Client: What is the target?

Consultant: It is the protein called splicing factor, arginine/serine-rich 19-like, from Hydra vulgaris, or possibly one domain of it.

Client: The target sequence is: MKERSENMGSSKPKSTDYLMRRAKVEEQMKRVLKVYFKNREITKEEYKNILKKAVPQVTLSDSPIIPAKIQSLMTKFVRKCKGQRLREDKKSTKTATKTATKTKKEFAEQQR

The starting design, an 89-residue minibinder, is: NKEDEQMLFIIKQIYKFLKEVDEDEKKVAKKLKKSLRKAFRLLENKDKSFEIKKKDFRKEFKKLYKKFKGKDADDSLLFYIEELIFLLN

Here is the predicted structure of the unmutated complex.
Amino acid sequence: MKERSENMGSSKPKSTDYLMRRAKVEEQMKRVLKVYFKNREITKEEYKNILKKAVPQVTLSDSPIIPAKIQSLMTKFVRKCKGQRLREDKKSTKTATKTATKTKKEFAEQQR
Amino acid sequence: NKEDEQMLFIIKQIYKFLKEVDEDEKKVAKKLKKSLRKAFRLLENKDKSFEIKKKDFRKEFKKLYKKFKGKDADDSLLFYIEELIFLLN
């Protein structure tokens, strides 16, 4: 059972067990993240980046897939993204004008 | 066989992700769905022509993979397409 790909990228096929586990992980993580995305707590790019990081991390671990633990992990990633965005907004406000960034952001998203 | 079962599973996962593609991905998704349907039927029916068509499917999926990658598609979609391509070697 050498399910681990060593330092190879994509040269080896994944086992059936890996593929089934990954699909289950993806489904449970997407269920949680879609709520955060619909509530505007994360952007589409943040949604994609969280899955890109978290899915392999949990899939490769030997831990059981527990929905409550998946939810806690997704909440942690969302809080990290919000914290990073808040720091970026502070930087932007300091160097740019004190214009209401939220209003401009809404118009930019709506302009087309 | 086990590779056929893996390909059928992967094709099902790709279908799930293709339901929720971005607007600019819909044309590529339509082409991929069409090719996946053909491959799925041959695999499901254990059709001997699948072995003959393997190289053609692989070329088509590689082309579509590059298009999805260029559009920054969902990482899981890219993963499953790449795994399918590998199994078609």

Where does it sit?

Consultant: Mainly its first and fourth helices and its loops face a lysine-rich site on the target. That site runs from a loop at P13 and K14, past helical residues including L19, R22, E26 and K30, to K44, K48 and K52. Every structure and binding outcome here is computed, not measured.

Client: Each mutant builds on the baseline, the best design so far. Binder L87, in helix 4, grazes target P13. Is it correct that L87→A is predicted to outperform the starting design?

Consultant: Incorrect; predicted performance is on par, so the baseline stays. Alanine makes no steady contact, which suggests that the leucine's light touch contributes little.

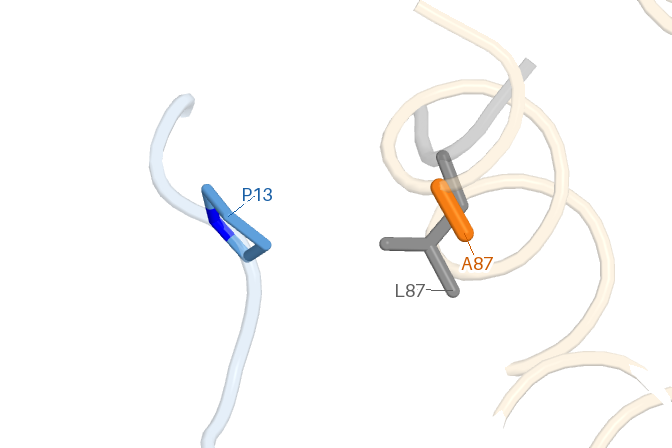
L87→A beside target P13, with the old side chain gray, the new one orange and target residues blue. The close-ups each come from a single predicted structure, whose polar contacts are dashed; a bond that most other predictions lack is treated as absent in the text.

Client: Binder F9, in helix 1, rests against target L19 and M20. Would switching to F9→Y improve predicted binding?

Consultant: No, it is a large setback, and we keep F9. The mutant has no reliable modelled placement. Tyrosine adds just a hydroxyl, but a polar group may be costly to bury against these hydrophobic side chains.

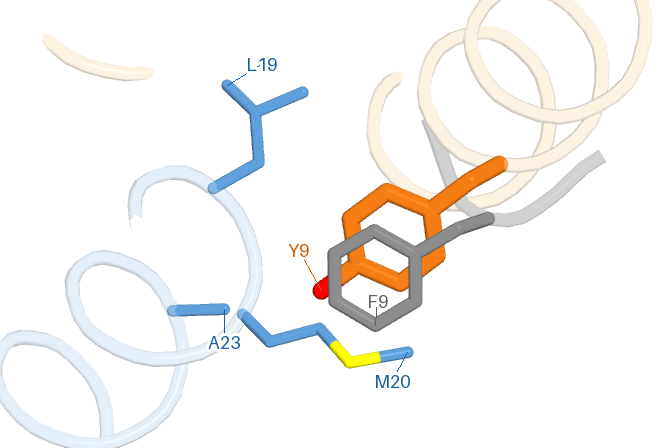
F9→Y with target L19, M20 and A23.

Client: Binder Y80, in helix 4, lies against target E26 and hydrogen-bonds to it. Will the target be bound less tightly after Y80→M?

Consultant: Yes, far less tightly in the prediction, so Y80 stays. No convincing arrangement of the complex emerges. Methionine lacks both the ring and the hydroxyl, and this mutant cannot tell us which is missed more.

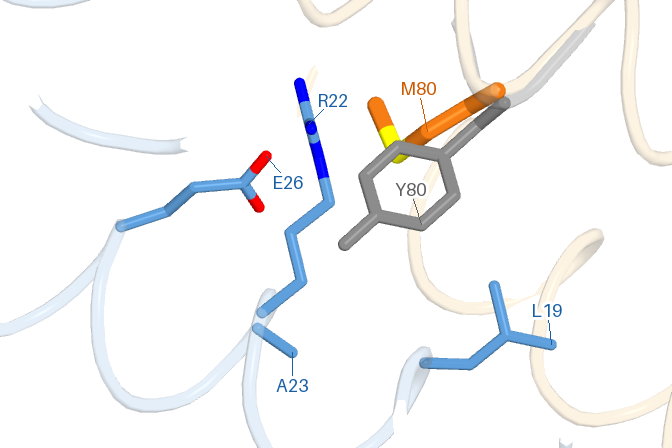
Y80→M laid onto the earlier design's pose, with target L19, R22, A23 and E26.

Client: Binder D74, in a loop, forms a salt bridge with target K30. Is it fair to say D74→E outperforms the baseline?

Consultant: Correct; it is predicted to do so by a wide margin, and it becomes the baseline. Glutamate keeps the bridge and also leans on target K48, while binder S76 gains a hydrogen bond to target R22. The extra reach probably helps, but the contacts explain the gain only partly: E74 approaches the like-charged target E26, binder F17 leaves target K30, and binder Y80 loses its E26 contacts. Y80's value may therefore go beyond that hydrogen bond.

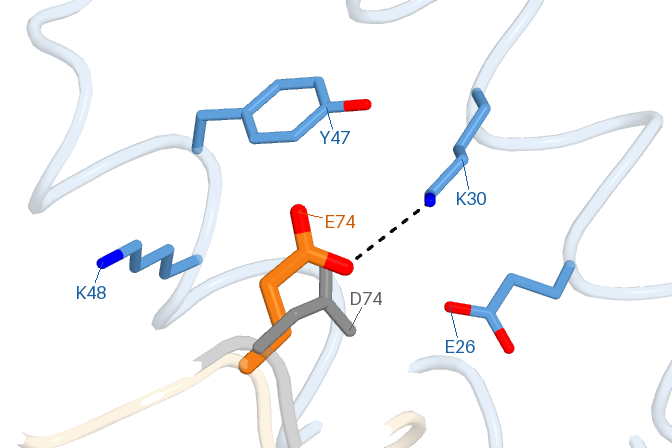
D74→E with target E26, K30, Y47 and K48.

Client: Binder E83, in helix 4, sits against target K14 and hydrogen-bonds to its backbone. Would E83→K be an improvement?

Consultant: No, a predicted setback, so E83 remains. Lysine finds no lasting contact, and binder Q6, F79 and F86 also lose contacts with the target's loop. Its side chain cannot accept a hydrogen bond, and target K12 and K14 may repel it.

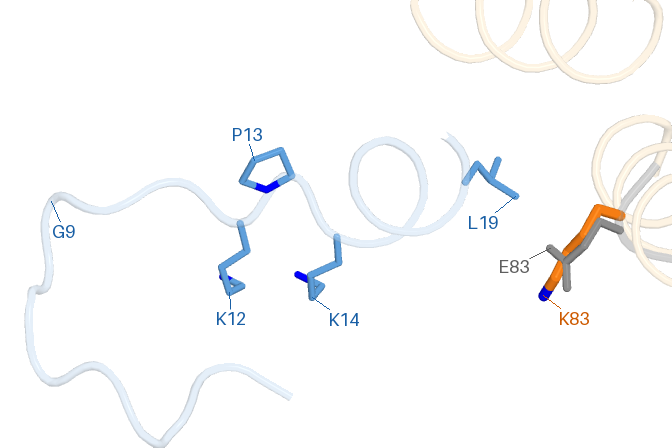
E83→K with target K12, P13, K14 and L19.

Client: Binder F86, further along helix 4, packs against target K12 and P13. Does F86→L loosen the hold?

Consultant: No, the modelled hold is tighter, and the baseline is now D74→E/F86→L. Leucine touches target N7 and P13, and binder L87 settles against P13 too. A smaller hydrophobic side chain may let the loop nestle closer.

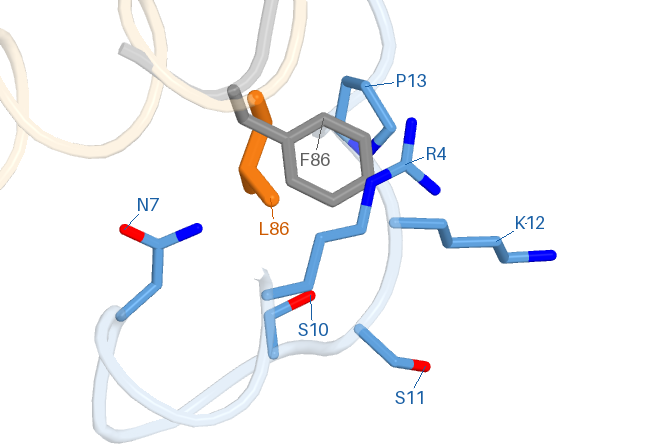
F86→L with target N7, S11, K12 and P13.

Client: Binder F79, in helix 4, is surrounded by target K14, Y18, L19 and R22. Am I right that F79→E beats the baseline?

Consultant: No; it is predicted to underperform badly, so F79 stays. Glutamate hydrogen-bonds to Y18 and forms a salt bridge with R22, but no longer packs against K14 or L19. Those polar bonds apparently cannot replace a broad ring covering nonpolar surface.

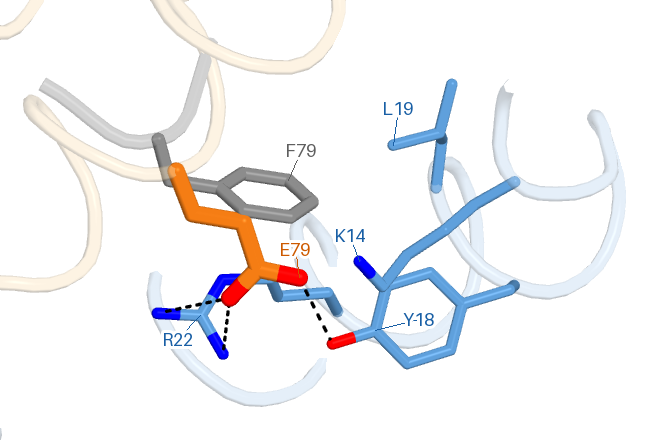
F79→E with target K14, Y18, L19 and R22.

Client: Binder L87 now rests on target P13. Would swapping in L87→Y improve things?

Consultant: No, it is a lateral change in the prediction, and we keep leucine. Tyrosine rests on P13 as well. With the earlier alanine also making little difference, this position seems tolerant of size.

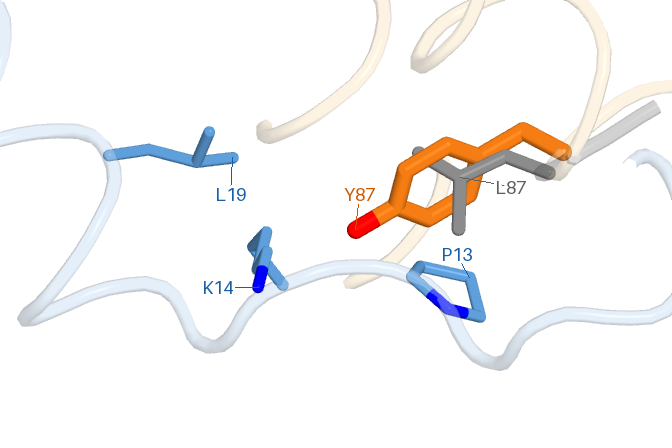
L87→Y with target P13, K14 and L19.

Client: Binder N89, the chain's last residue, has no steady contact with the target. Is binding weaker after N89→G?

Consultant: No, it is expected to be about equally tight, so the baseline stands. Glycine makes no lasting contact either, and this end probably contributes little.

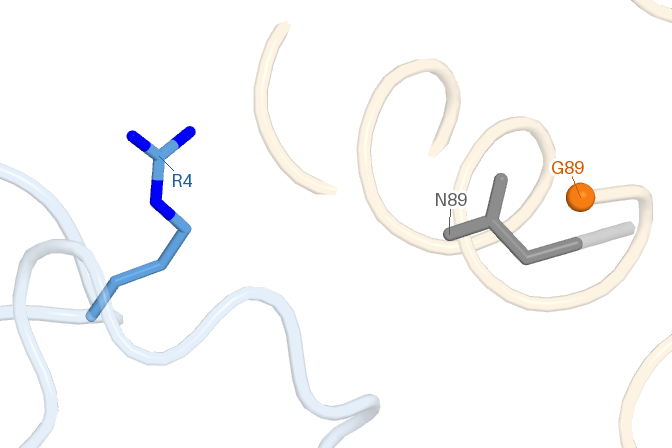
N89→G with target R4.

Client: Binder K2, at the start of helix 1, has no regular partner on the target. Is it correct that K2→L outperforms the baseline?

Consultant: Incorrect; the two are predicted to be on par, and K2 stays. Leucine finds no partner either, so its hydrophobic surface presumably has nothing to cover.

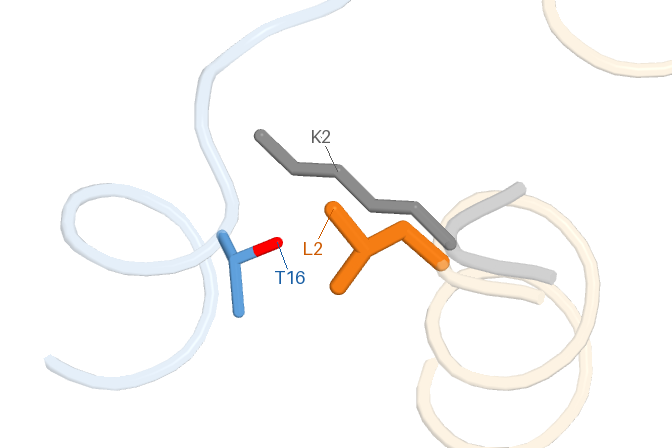
K2→L with target T16.

Client: Back to binder E83, with its packing and backbone hydrogen bond at target K14. Would E83→N give us a better binder?

Consultant: No, a sideways move by prediction, so we retain E83. Asparagine preserves both interactions without a charge. Taken with the lysine mutant, that suggests the position needs a hydrogen-bond acceptor more than a negative charge.

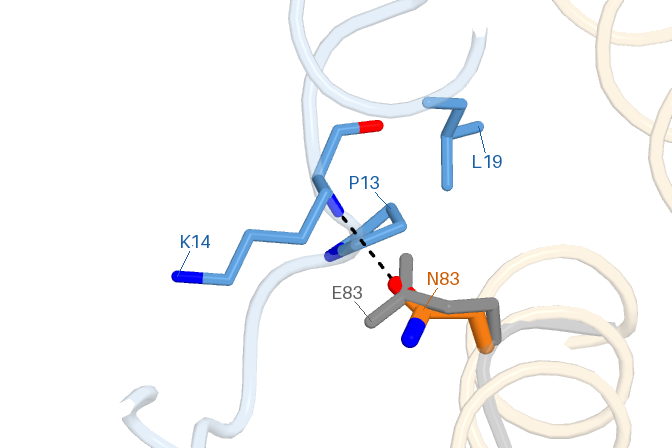
E83→N with target P13, K14 and L19.

Client: Binder E82, in helix 4, brushes target N7 and M8. Will the target be held less tightly after E82→A?

Consultant: No, about as tightly in the model, and the baseline is unchanged. Alanine loses those faint contacts, so they appear dispensable.

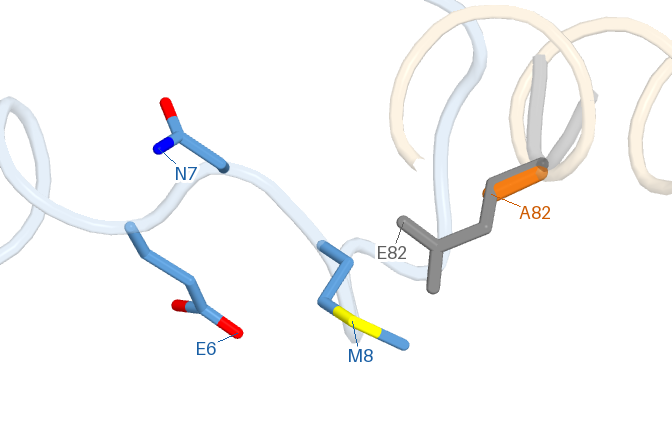
E82→A with target E6, N7 and M8.

Client: Binder K62, in helix 3, only just reaches target E6. Can we say K62→H outperforms the baseline?

Consultant: No; predicted performance is level, so K62 stays. Histidine skims target S5 and M8 instead, probably trading one marginal contact for another.

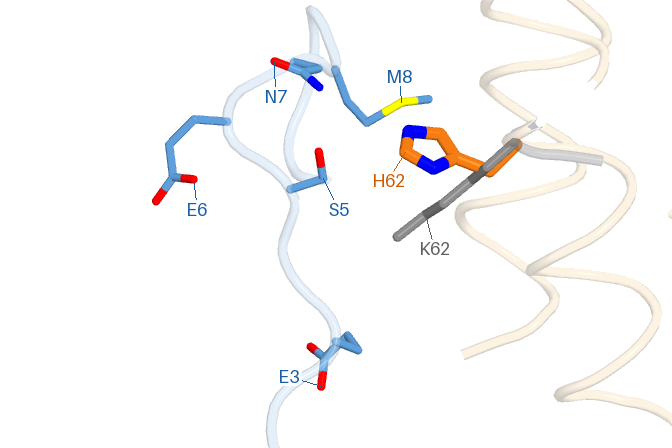
K62→H with target S5, E6 and M8.

Client: Binder D75, in helix 4, packs against target K52. Would adopting D75→Q be a step forward?

Consultant: No, it is predicted to be a lateral change, and we keep D75. Glutamine lies against K52 too, so the negative charge seems unnecessary even beside a lysine.

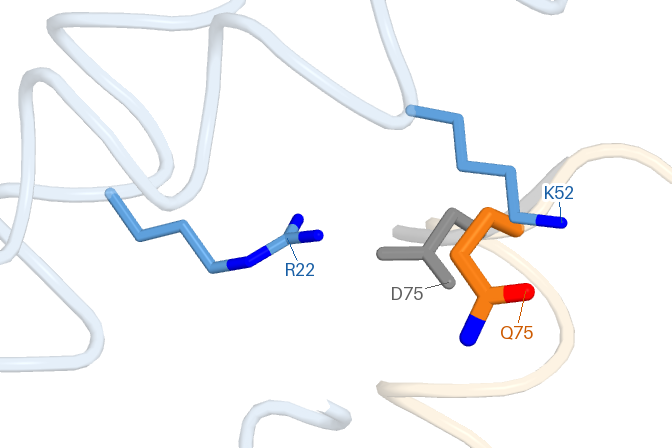
D75→Q with target R22 and K52.

Client: Binder Q13, in helix 1, lightly touches target A23. Does Q13→R weaken binding?

Consultant: No, it strengthens predicted binding and joins the baseline. Arginine lies against A23 and forms salt bridges with target E26 and E27. Binder Y80 regains its E26 contacts and binder F17 returns to target K30, while binder E74 moves off target E26 and K48. A long, positive side chain likely suits this acidic patch within an otherwise basic site.

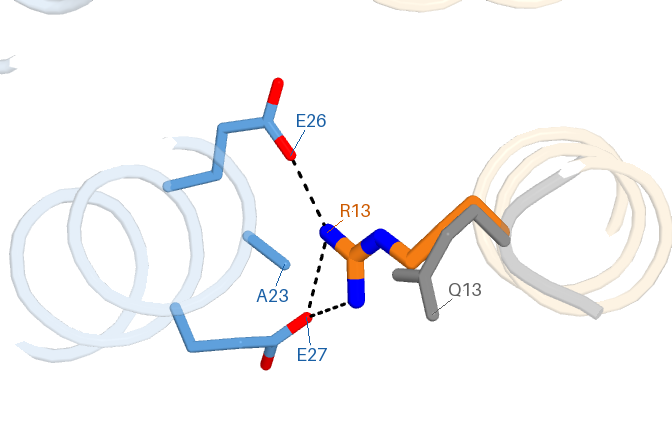
Q13→R with target A23, E26 and E27.

Client: Binder S76, in helix 4, hydrogen-bonds to target R22 and E26. Is it correct that S76→W outperforms the baseline?

Consultant: Incorrect; it is predicted to fall far behind, so S76 remains. The model finds no dependable way to seat this mutant. Tryptophan removes the hydroxyl and is probably too bulky for the space.

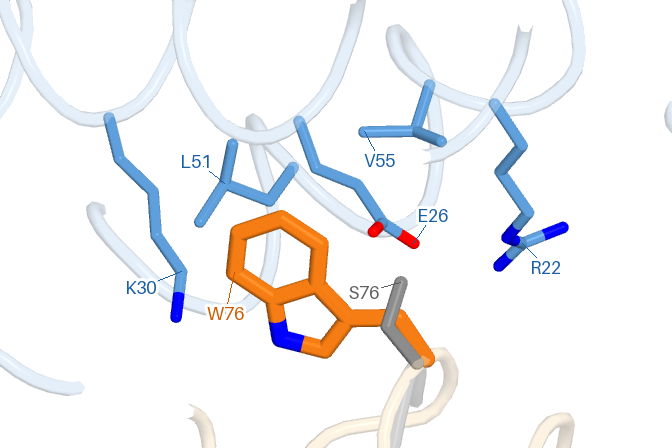
S76→W laid onto the earlier design's pose, with target R22, E26, K30, L51 and V55.

Client: Which design comes out best?

Consultant: The one carrying Q13→R/D74→E/F86→L. It is predicted to bind far better than the starting design, with a confidently modelled interface. Its sequence is: NKEDEQMLFIIKRIYKFLKEVDEDEKKVAKKLKKSLRKAFRLLENKDKSFEIKKKDFRKEFKKLYKKFKGKDAEDSLLFYIEELILLLN

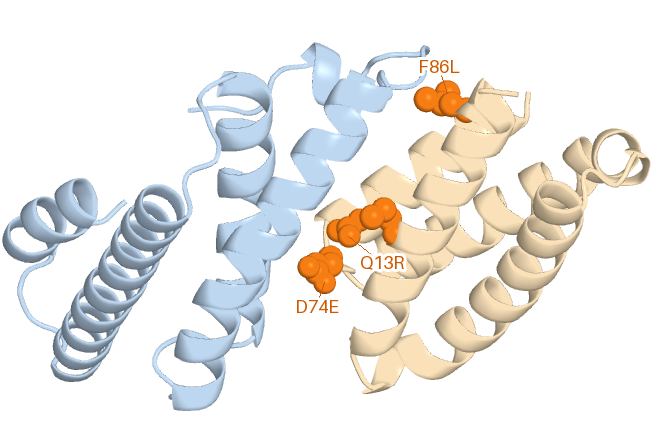
The whole final complex, with the target pale blue, the binder pale orange and side chains that differ from the start as orange spheres.

Client: So what does this target want from a binder?

Consultant: The predictions favor an aromatic core, with binder F9 on target L19 and M20, binder F79 among target K14, Y18, L19 and R22, and binder Y80 by target E26. Around it, they favor matched charges: arginine at binder position 13 for target E26 and E27, and glutamate rather than aspartate at 74 for target K30. Binder position 76 suits a small polar residue, 83 a hydrogen-bond acceptor for the target K14 backbone, and 86 leucine rather than phenylalanine beside target P13.

Binder Q6, I10, F17, E20, D22 and D72 also make contacts, but no mutant tests them. Binder positions 2, 62, 75, 82, 87 and 89 tolerate the substitutions tried. The predictions argue against adding a hydroxyl at binder position 9, replacing the ring at 79 with an acid or at 80 with methionine, putting bulk at 76, and placing a positive charge at 83.